An arginine in a loop of the target, an XRE family transcriptional regulator from Streptomyces, stood out in this site: the antibody Fv met it with both aspartate and tyrosine side chains. Helices and loops around it offered a mixture of acidic, basic and nonpolar surface.

Target sequence: MTNHTEFAAWVEKTAVKAGFDVDIPRSGAIGVLGAEIGTTYSTVVRVLAGERVPAYRFWPAWSEALKVPMESFRLEARKALLGEGRS

Starting Fv: VH: QVQLVQSGAEVKKPGSSVKVSCKASGGSIRSLSISWVRQAPGQGLEWMGWIIPVYDATNYAQKFQGRVIITADESSNTAYMELNSLKSEDTAVYYCAKVGLGYSSGGYGTTGLFLDIWGQGTMVTVSS VL: DIVLTQTPLSLPVSLGDQASISCRSSQSLLDDYGDNDLHWYLQKPGQSPKLLIYKASNRASGVPDRFSGSGSGTDFTLKISRVEAEDLGVYFCSQDYNDDPTTFGAGTKLELK

This is the structural model for those sequences.
């Protein structure tokens, strides 16, 4: 549907690989991931739902929590941002 | 195009509960984010909460915490809002609405909590 | 809690007039993405609200170009260049700053003199 949907799927898969069972309803993992990043449950849910790309100032924290290199996170996030609008 | 069709008007007594339905068509409820907003007669709009069905995730306005339950049923493609312990001040039209897709001011696409498609509304009257 | 104050609460007009409606926020709505999280809705008599403008200045699909939104931070304006009969109703601003819960302004009723 949107480039946010592809990014959201990548975030979900990557979070699961990093040990956050965000794909299991009511596991509490979304809240735990939020705490690890230093953001809210609502923000993490909206990212996973494809409604948001994380704000730039949080990208290092997301990269660290997801256990991916910052460059990998930056590439995926920029693809979602550029693909949703004019480049 | 997604459409949201709500259940019919209800008349309720104080202390009872109401459950309003919001059936989606033209898309799966699972792929939507649904907000509930109410409007008392002659008054403005008041946000109640939202649901993101894919994660069974909800967020409620503090005013309604403990009294409102928002759910979604994928098999019927329907979202629900239940309001308990009704009082006369709960008399209002209740709307469901979906979160829209849009662009950021920098030209990049992003979403927000702006509501682009609304149901027709459900009048709930609470009177003794 | 972010409070939105709309002025005026009632705006009498003649058809063909330019109309201007203000929404002031108790704090800046410029979010971490560089967007102003301020939206405008029109509710015509007997109808549900309809989105007009999202993120301060973006017209929703199907909204005529006589509607324009402007502003940043705390002060926002909706303008209608030439009021038509179908524009009559109540205009609401709303906000969702950094995923905070949505709040609405009290509304501005656009009505004939």
């Amino acid at each position: 549907m949107t480039n946010h949907t592809e990014f959201a799927a990548w975030v979900e898969k990557t979070a699961v690989k990093a040990g956050f069972d965000v794909d299991i309803p009511r596991s509490g993992a979304i809240g735990v991931l939020g705490a690890e990043i230093g953001t809210t449950y609502s923000t993490v849910v909206r990212v996973l739902a494809g409604e948001r790309v994380p704000a730039y100032r949080f990208w290092p924290a997301w990269s660290e929590a997801l256990k991916v290199p910052m460059e990998s996170f930056r590439l995926e996030a920029r693809k979602a941002l550029l693909g949703e609008g004019r480049s | 195009q997604v459409q949201l069709v709500q259940s019919g008007a209800e008349v309720k007594k104080p202390g009872s509960s109401v459950k309003v339905s919001c059936k989606a068509s033209g898309g799966s409820i699972r792929s939507l984010s649904i907000s509930w907003v109410r409007q008392a007669p002659g008054q403005g709009l008041e946000w109640m909460g939202w649901i993101i069905p894919v994660y069974d995730a909800t967020n409620y306005a503090q005013k309604f915490q403990g009294r409102v339950i928002i759910t979604a049923d994928e098999s019927s493609n329907t979202a629900y809002m239940e309001l308990n312990s009704l009082k006369s001040e709960d008399t209002a039209v209740y709307y469901c609405a979906k979160v829209g897709l849009g662009y950021s001011s920098g030209g990049y696409g992003t979403t927000g909590l702006f509501l682009d498609i609304w149901g027709q509304g459900t009048m709930v009257t609470v009177s003794s | 809690d972010i409070v939105l104050t709309q002025t005026p609460l009632s705006l009498p007009v003649s058809l063909g007039d330019q109309a201007s409606i203000s929404c002031r926020s108790s704090q800046s709505l410029l979010d971490d993405y560089g967007d102003n999280d301020l939206h405008w809705y029109l509710q015509k008599p007997g109808q549900s609200p309809k989105l007009l403008i999202y993120k301060a200045s973006n017209r929703a699909s199907g909204v005529p170009d006589r509607f324009s939104g402007s502003g940043s931070g705390t002060d926002f304006t909706l303008k209608i260049s030439r009021v038509e009969a179908e524009d009559l109703g109540v205009y609401f601003c709303s906000q969702d700053y950094n995923d905070d819960p949505t709040t609405f302004g009290a509304g501005t009723k656009l009505e004939l003199k």

All structures and binding outcomes here were computational estimates, and none was measured. Residues are numbered sequentially along each chain, with no antibody numbering scheme. Binder residues carry VH or VL, and unprefixed residues belong to the target. Each step was compared with the baseline, the best design up to that point.

## Step 1: VL position 32

Consider VL D32→Y, which worsened predicted binding sharply. In CDR-L1, the aspartate had rested against A55 and formed a salt bridge with R57. The variant could not be placed reliably, so the tyrosine's contacts were unknown. Replacing a small carboxylate with a bulky neutral ring probably suited this basic spot poorly.

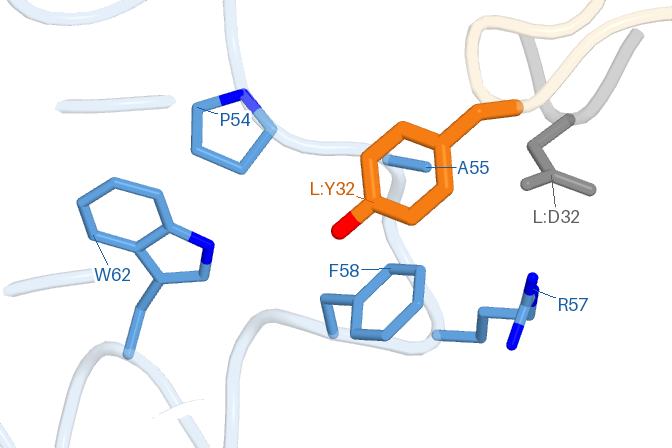
VL D32→Y is laid onto the earlier design's pose near A55 and R57, with the old side chain gray, the new one orange and target residues blue. Dashes in these pictures mark polar contacts in a single prediction; only those that persist from model to model count as bonds in the text.

## Step 2: VH positions 55 and 108

The variant with VH Y55→W and VH Y108→N, modelled in complex with the target, was seemingly a weaker binder. VH Y55 in CDR-H2 had lain against I30 and L48 while hydrogen bonding to E12 and the L48 backbone. VH Y108 in CDR-H3 had covered L81 and L82.

No dependable complex emerged. Tryptophan lacks the tyrosine hydroxyl and asparagine offers little to leucines, so either mutation could have been responsible.

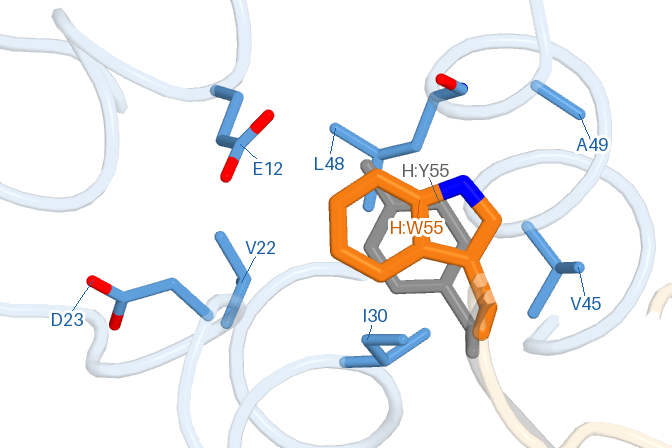
VH Y55→W is shown with E12, I30, V45 and L48.

## Step 3: VH positions 56 and 111

With VH D56→S and VH T111→D, the predicted association seemed to deteriorate greatly. VH D56 in CDR-H2 had paired with R26, and VH T111 in CDR-H3 had touched E51 and hydrogen bonded to its backbone. The new binding geometry was uncertain. Serine could not keep the salt bridge, and aspartate risked repelling E51, but the two effects were not separated.

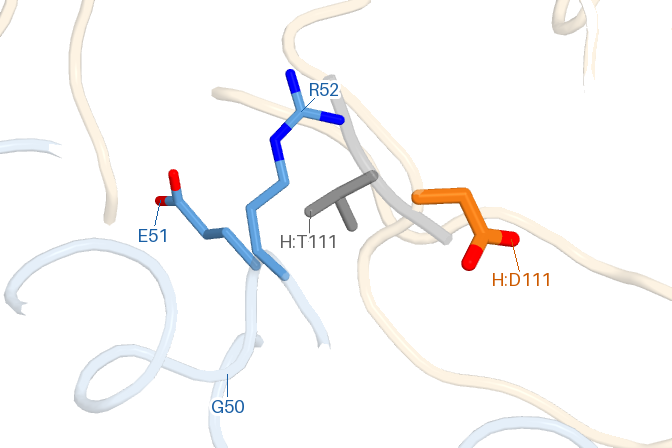
VH T111→D is shown beside G50, E51 and R52.

## Step 4: VL position 99

Consider VL D99→P, which weakened predicted binding considerably. This CDR-L3 aspartate had made a hydrogen bond to T43 and a salt bridge with R52. Proline's side chain can do neither, and it also constrains the backbone. These were plausible causes, although the model settled on no convincing arrangement.

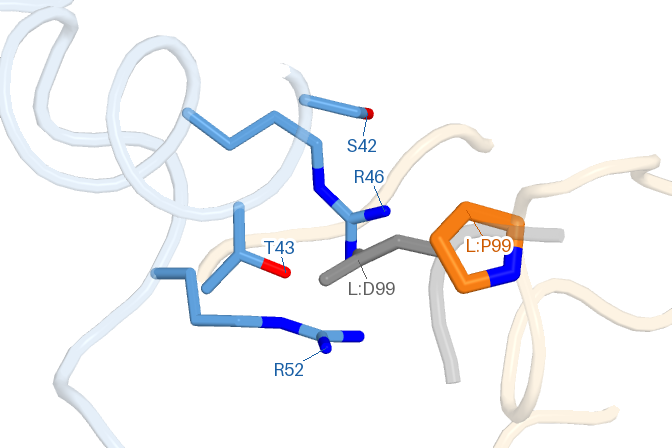
VL D99→P is shown with S42, T43, R46 and R52.

## Step 5: VH position 56 and VL position 33

The variant with VH D56→E and VL Y33→H, modelled on the target, was seemingly a stronger binder. The longer glutamate kept the R26 salt bridge and also reached P25. In CDR-L1, the tyrosine had contacted R52, P54 and A55 and hydrogen bonded to the V53 backbone. Histidine instead lay against V53, A55, Y56 and L81 and bonded to the P54 backbone.

Elsewhere, VH W50 gained contact with R46, and VH V99 and VH L113 with E51, while the VH G109 backbone lost its bond to H4. Neither mutation could be credited alone, and both entered the baseline.

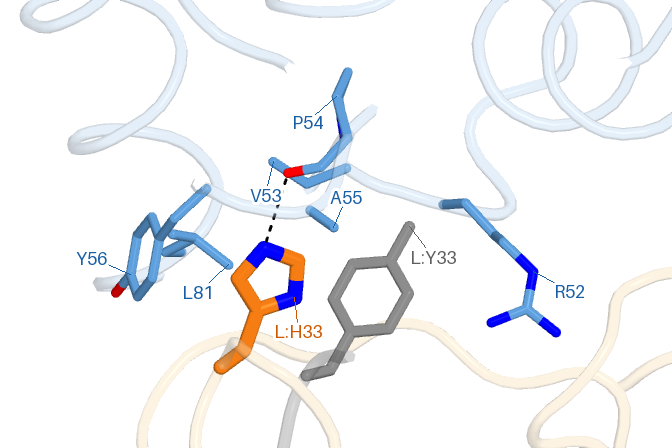
VL Y33→H is shown among R52, V53, P54, A55, Y56 and L81.

## Step 6: VL position 99

With VL D99→H, the modelled association seemed to weaken. Histidine kept the T43 hydrogen bond and still touched R52, but the salt bridge and the aspartate's contact with R46 disappeared. VH V99 and VH L113 also came away from E51. Together with the proline result, this suggested that negative charge mattered here and that a hydrogen bond alone was insufficient.

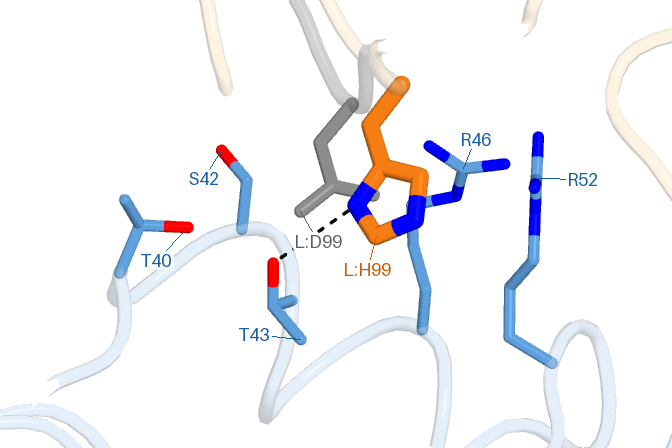
VL D99→H is shown near T43, R46 and R52.

## Step 7: VH positions 31 and 55

Consider VH S31→F with VH Y55→R, which lowered predicted binding substantially. The CDR-H1 serine had only grazed M1, whereas the tyrosine had joined polar bonds to packing on I30 and L48. The variant had no trustworthy placement. Arginine might have paired with E12, but it would be a poor substitute for a ring on that nonpolar patch. The phenylalanine could also have contributed.

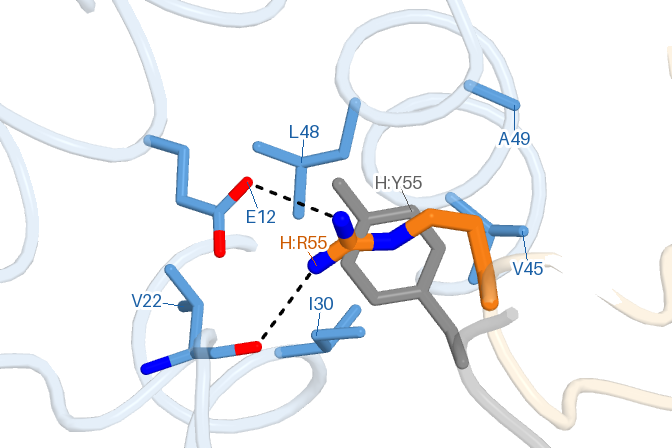
VH Y55→R is shown with E12, I30, V45 and L48.

## Step 8: VH position 111

The VH T111→L variant, modelled in complex with the target, appeared to bind more strongly. In the baseline, threonine had touched H4, E51, R52 and V53. Leucine stayed against H4 and made a backbone hydrogen bond to R52, while VH Y103 gained contact with G83. The contacts did not fully explain the gain, though CDR-H3 may have settled more favorably. The leucine was carried forward.

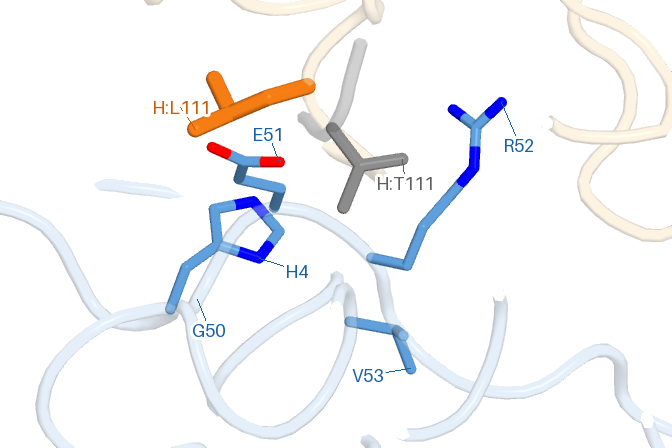
VH T111→L is shown with H4, E51, R52 and V53.

## Step 9: VH positions 107 and 109

With VH G107→W and VH G109→L, the predicted association seemed to fall off steeply. VH G107 had brushed L82 and G83, and tryptophan managed only a faint touch on L82. VH G109 had formed a backbone-to-backbone hydrogen bond with L81, which gave way to leucine packing on H4. VH L101 also met H4, but VH Y103 left G83. This part of CDR-H3 may have needed the compactness or flexibility of at least one glycine.

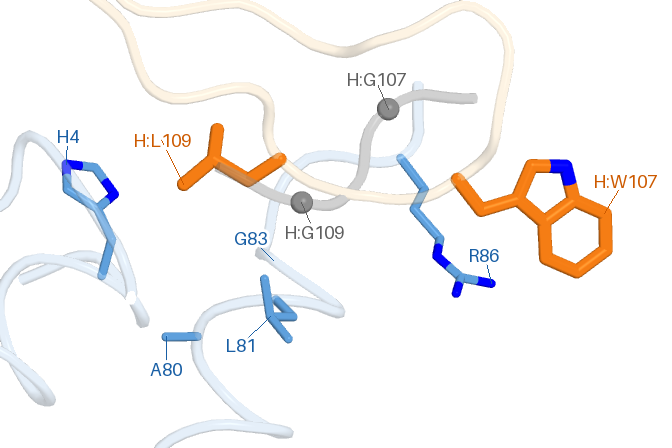
VH G109→L and VH G107→W are shown near H4, L81 and G83.

## Step 10: VH position 54

Consider VH V54→R, which improved predicted binding. The CDR-H2 valine had made no consistent contact, whereas arginine reached E12 and formed a salt bridge. A long, positive side chain thus seemed to put an idle position to use. VL D100 also gained a salt bridge with R46, although VL H33 lost a hydrogen bond to the V53 backbone. The arginine joined the baseline.

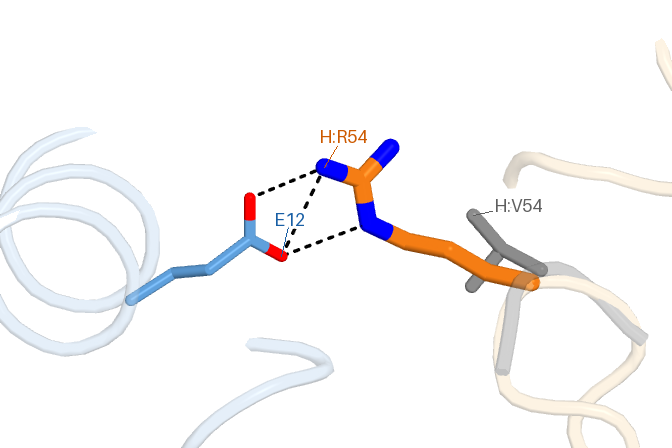
VH V54→R is shown with E12.

## Step 11: VL position 32

The VL D32→K variant, modelled with the target, was seemingly a much weaker binder. By now the aspartate lay against A55 and Y56 and hydrogen bonded to the backbone of Y56 and R57. The lysine variant found no reliable binding mode. Since tyrosine had also fared badly, the position probably favored a compact, acidic hydrogen bond acceptor.

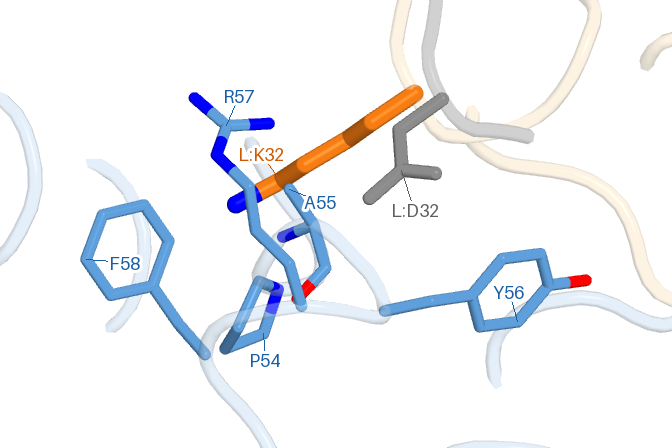
VL D32→K is laid onto the earlier design's pose near A55, Y56 and R57.

## Step 12: VH positions 109 and 113

With VH G109→S and VH L113→R, the computed association seemed to decline. Serine bonded to the A80 backbone in place of the glycine's bond to L81. The CDR-H3 leucine had fitted against R46, E51 and R52; arginine still touched R46 and E51 but brought positive charge close to R46. New contacts from VH L111 and VH G112 came with losses at VH V99, VH Y103 and VL D32. Repulsion was a plausible cause, but the serine could not be excluded.

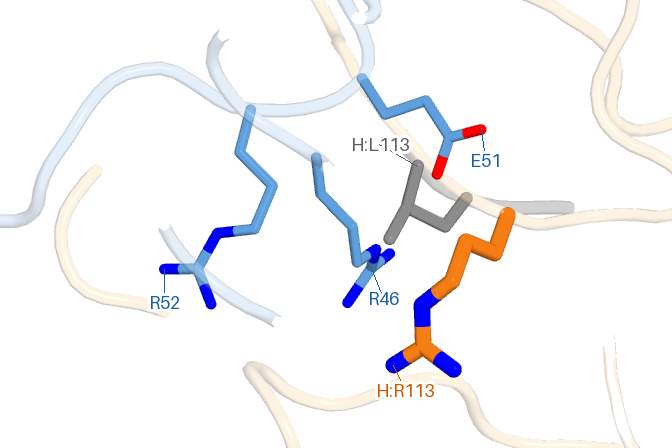
VH L113→R is shown with R46, E51 and R52.

## Step 13: VH positions 33 and 108

Consider VH S33→K with VH Y108→I, which reduced predicted binding markedly. In CDR-H1, lysine turned the serine's hydrogen bond with E51 into a salt bridge, but also approached the like-charged R46. VH W50 and VH L113 both lost contact with that arginine. Isoleucine only skimmed L81, where tyrosine had bonded to R78 and covered L82. Either mutation might have outweighed the new ion pair.

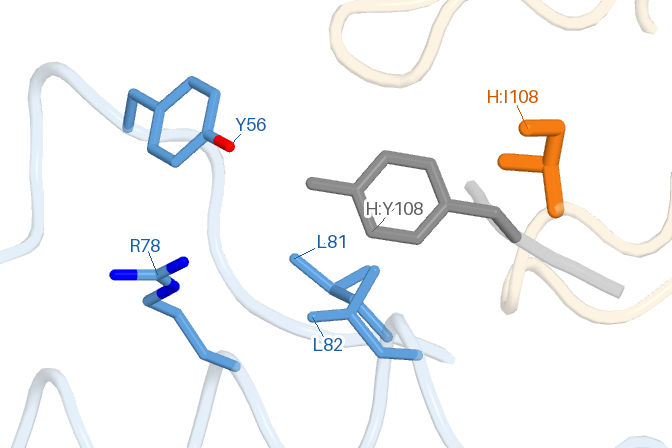
VH Y108→I is shown near R78, L81 and L82.

## Step 14: VH position 54

The VH R54→F variant, modelled in the complex, was seemingly a far weaker binder. Phenylalanine touched T2 and gave up the E12 salt bridge. Despite some gains nearby, CDR-H3 lost contacts with H4, L81 and G83. Alongside the valine comparison, this suggested that the position benefited from charge pairing more than from bulk.

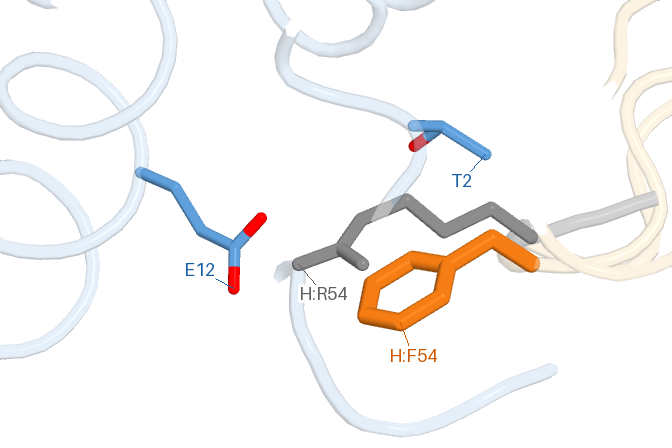
VH R54→F is shown with T2 and E12.

## Step 15: VH position 33

With VH S33→N, the predicted association seemed to worsen. Asparagine kept the E51 hydrogen bond and added packing there, and VH L111 gained contact with R52 and V53. However, VL D99 came away from R46, and VL D100 lost its bonds to S42 and R46. As with lysine, a larger side chain may have disturbed the arrangement around R46.

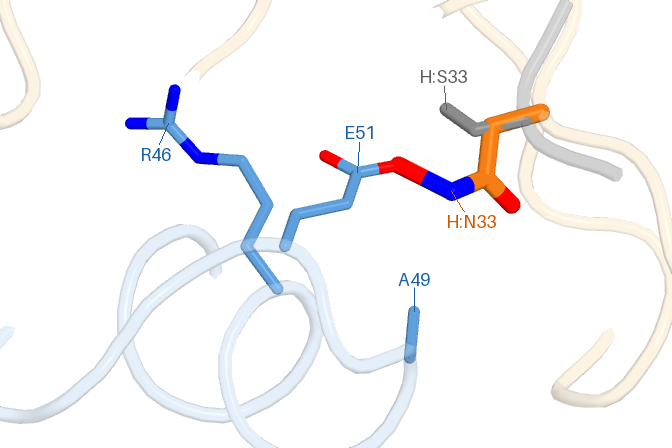
VH S33→N is shown with R46, A49 and E51.

## What the target favored

The best design came from step 10 and carried VH V54→R, VH D56→E, VH T111→L and VL Y33→H. It was predicted to bind far better than the starting Fv, with moderate confidence in the modelled interface.

Final Fv: VH: QVQLVQSGAEVKKPGSSVKVSCKASGGSIRSLSISWVRQAPGQGLEWMGWIIPRYEATNYAQKFQGRVIITADESSNTAYMELNSLKSEDTAVYYCAKVGLGYSSGGYGTLGLFLDIWGQGTMVTVSS VL: DIVLTQTPLSLPVSLGDQASISCRSSQSLLDDHGDNDLHWYLQKPGQSPKLLIYKASNRASGVPDRFSGSGSGTDFTLKISRVEAEDLGVYFCSQDYNDDPTTFGAGTKLELK

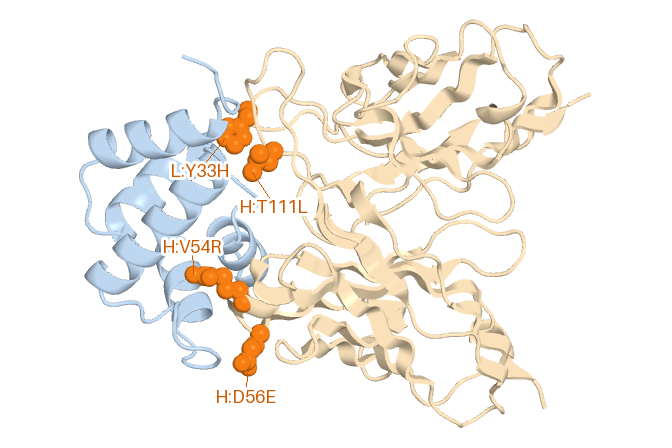
The final complex is shown with the target pale blue, the binder pale orange and the side chains that differ from the start as orange spheres.

The predictions favored acidic side chains at VL D99, facing R52, and at VL D32, beside the backbone of Y56 and R57. VL D96, VL D100 and VH E56 supplied further salt bridges to R52, R46 and R26. Positive charge was favored at VH R54, opposite E12.

The preferred models also kept VH Y55 on I30 and L48 and VH Y108 by R78 and L82, each combining a ring with a hydrogen bond, although neither was mutated alone. Leucine suited VH position 111 near H4, small serine suited VH position 33 beside E51, and VL H33 was accommodated by V53 and Y56.

The predictions argued against removing the acids at VL positions 32 and 99 or enlarging VH S33. More tentatively, because those mutations came in pairs, they disfavored positive charge near R46 and bulk at VH G107 and VH G109.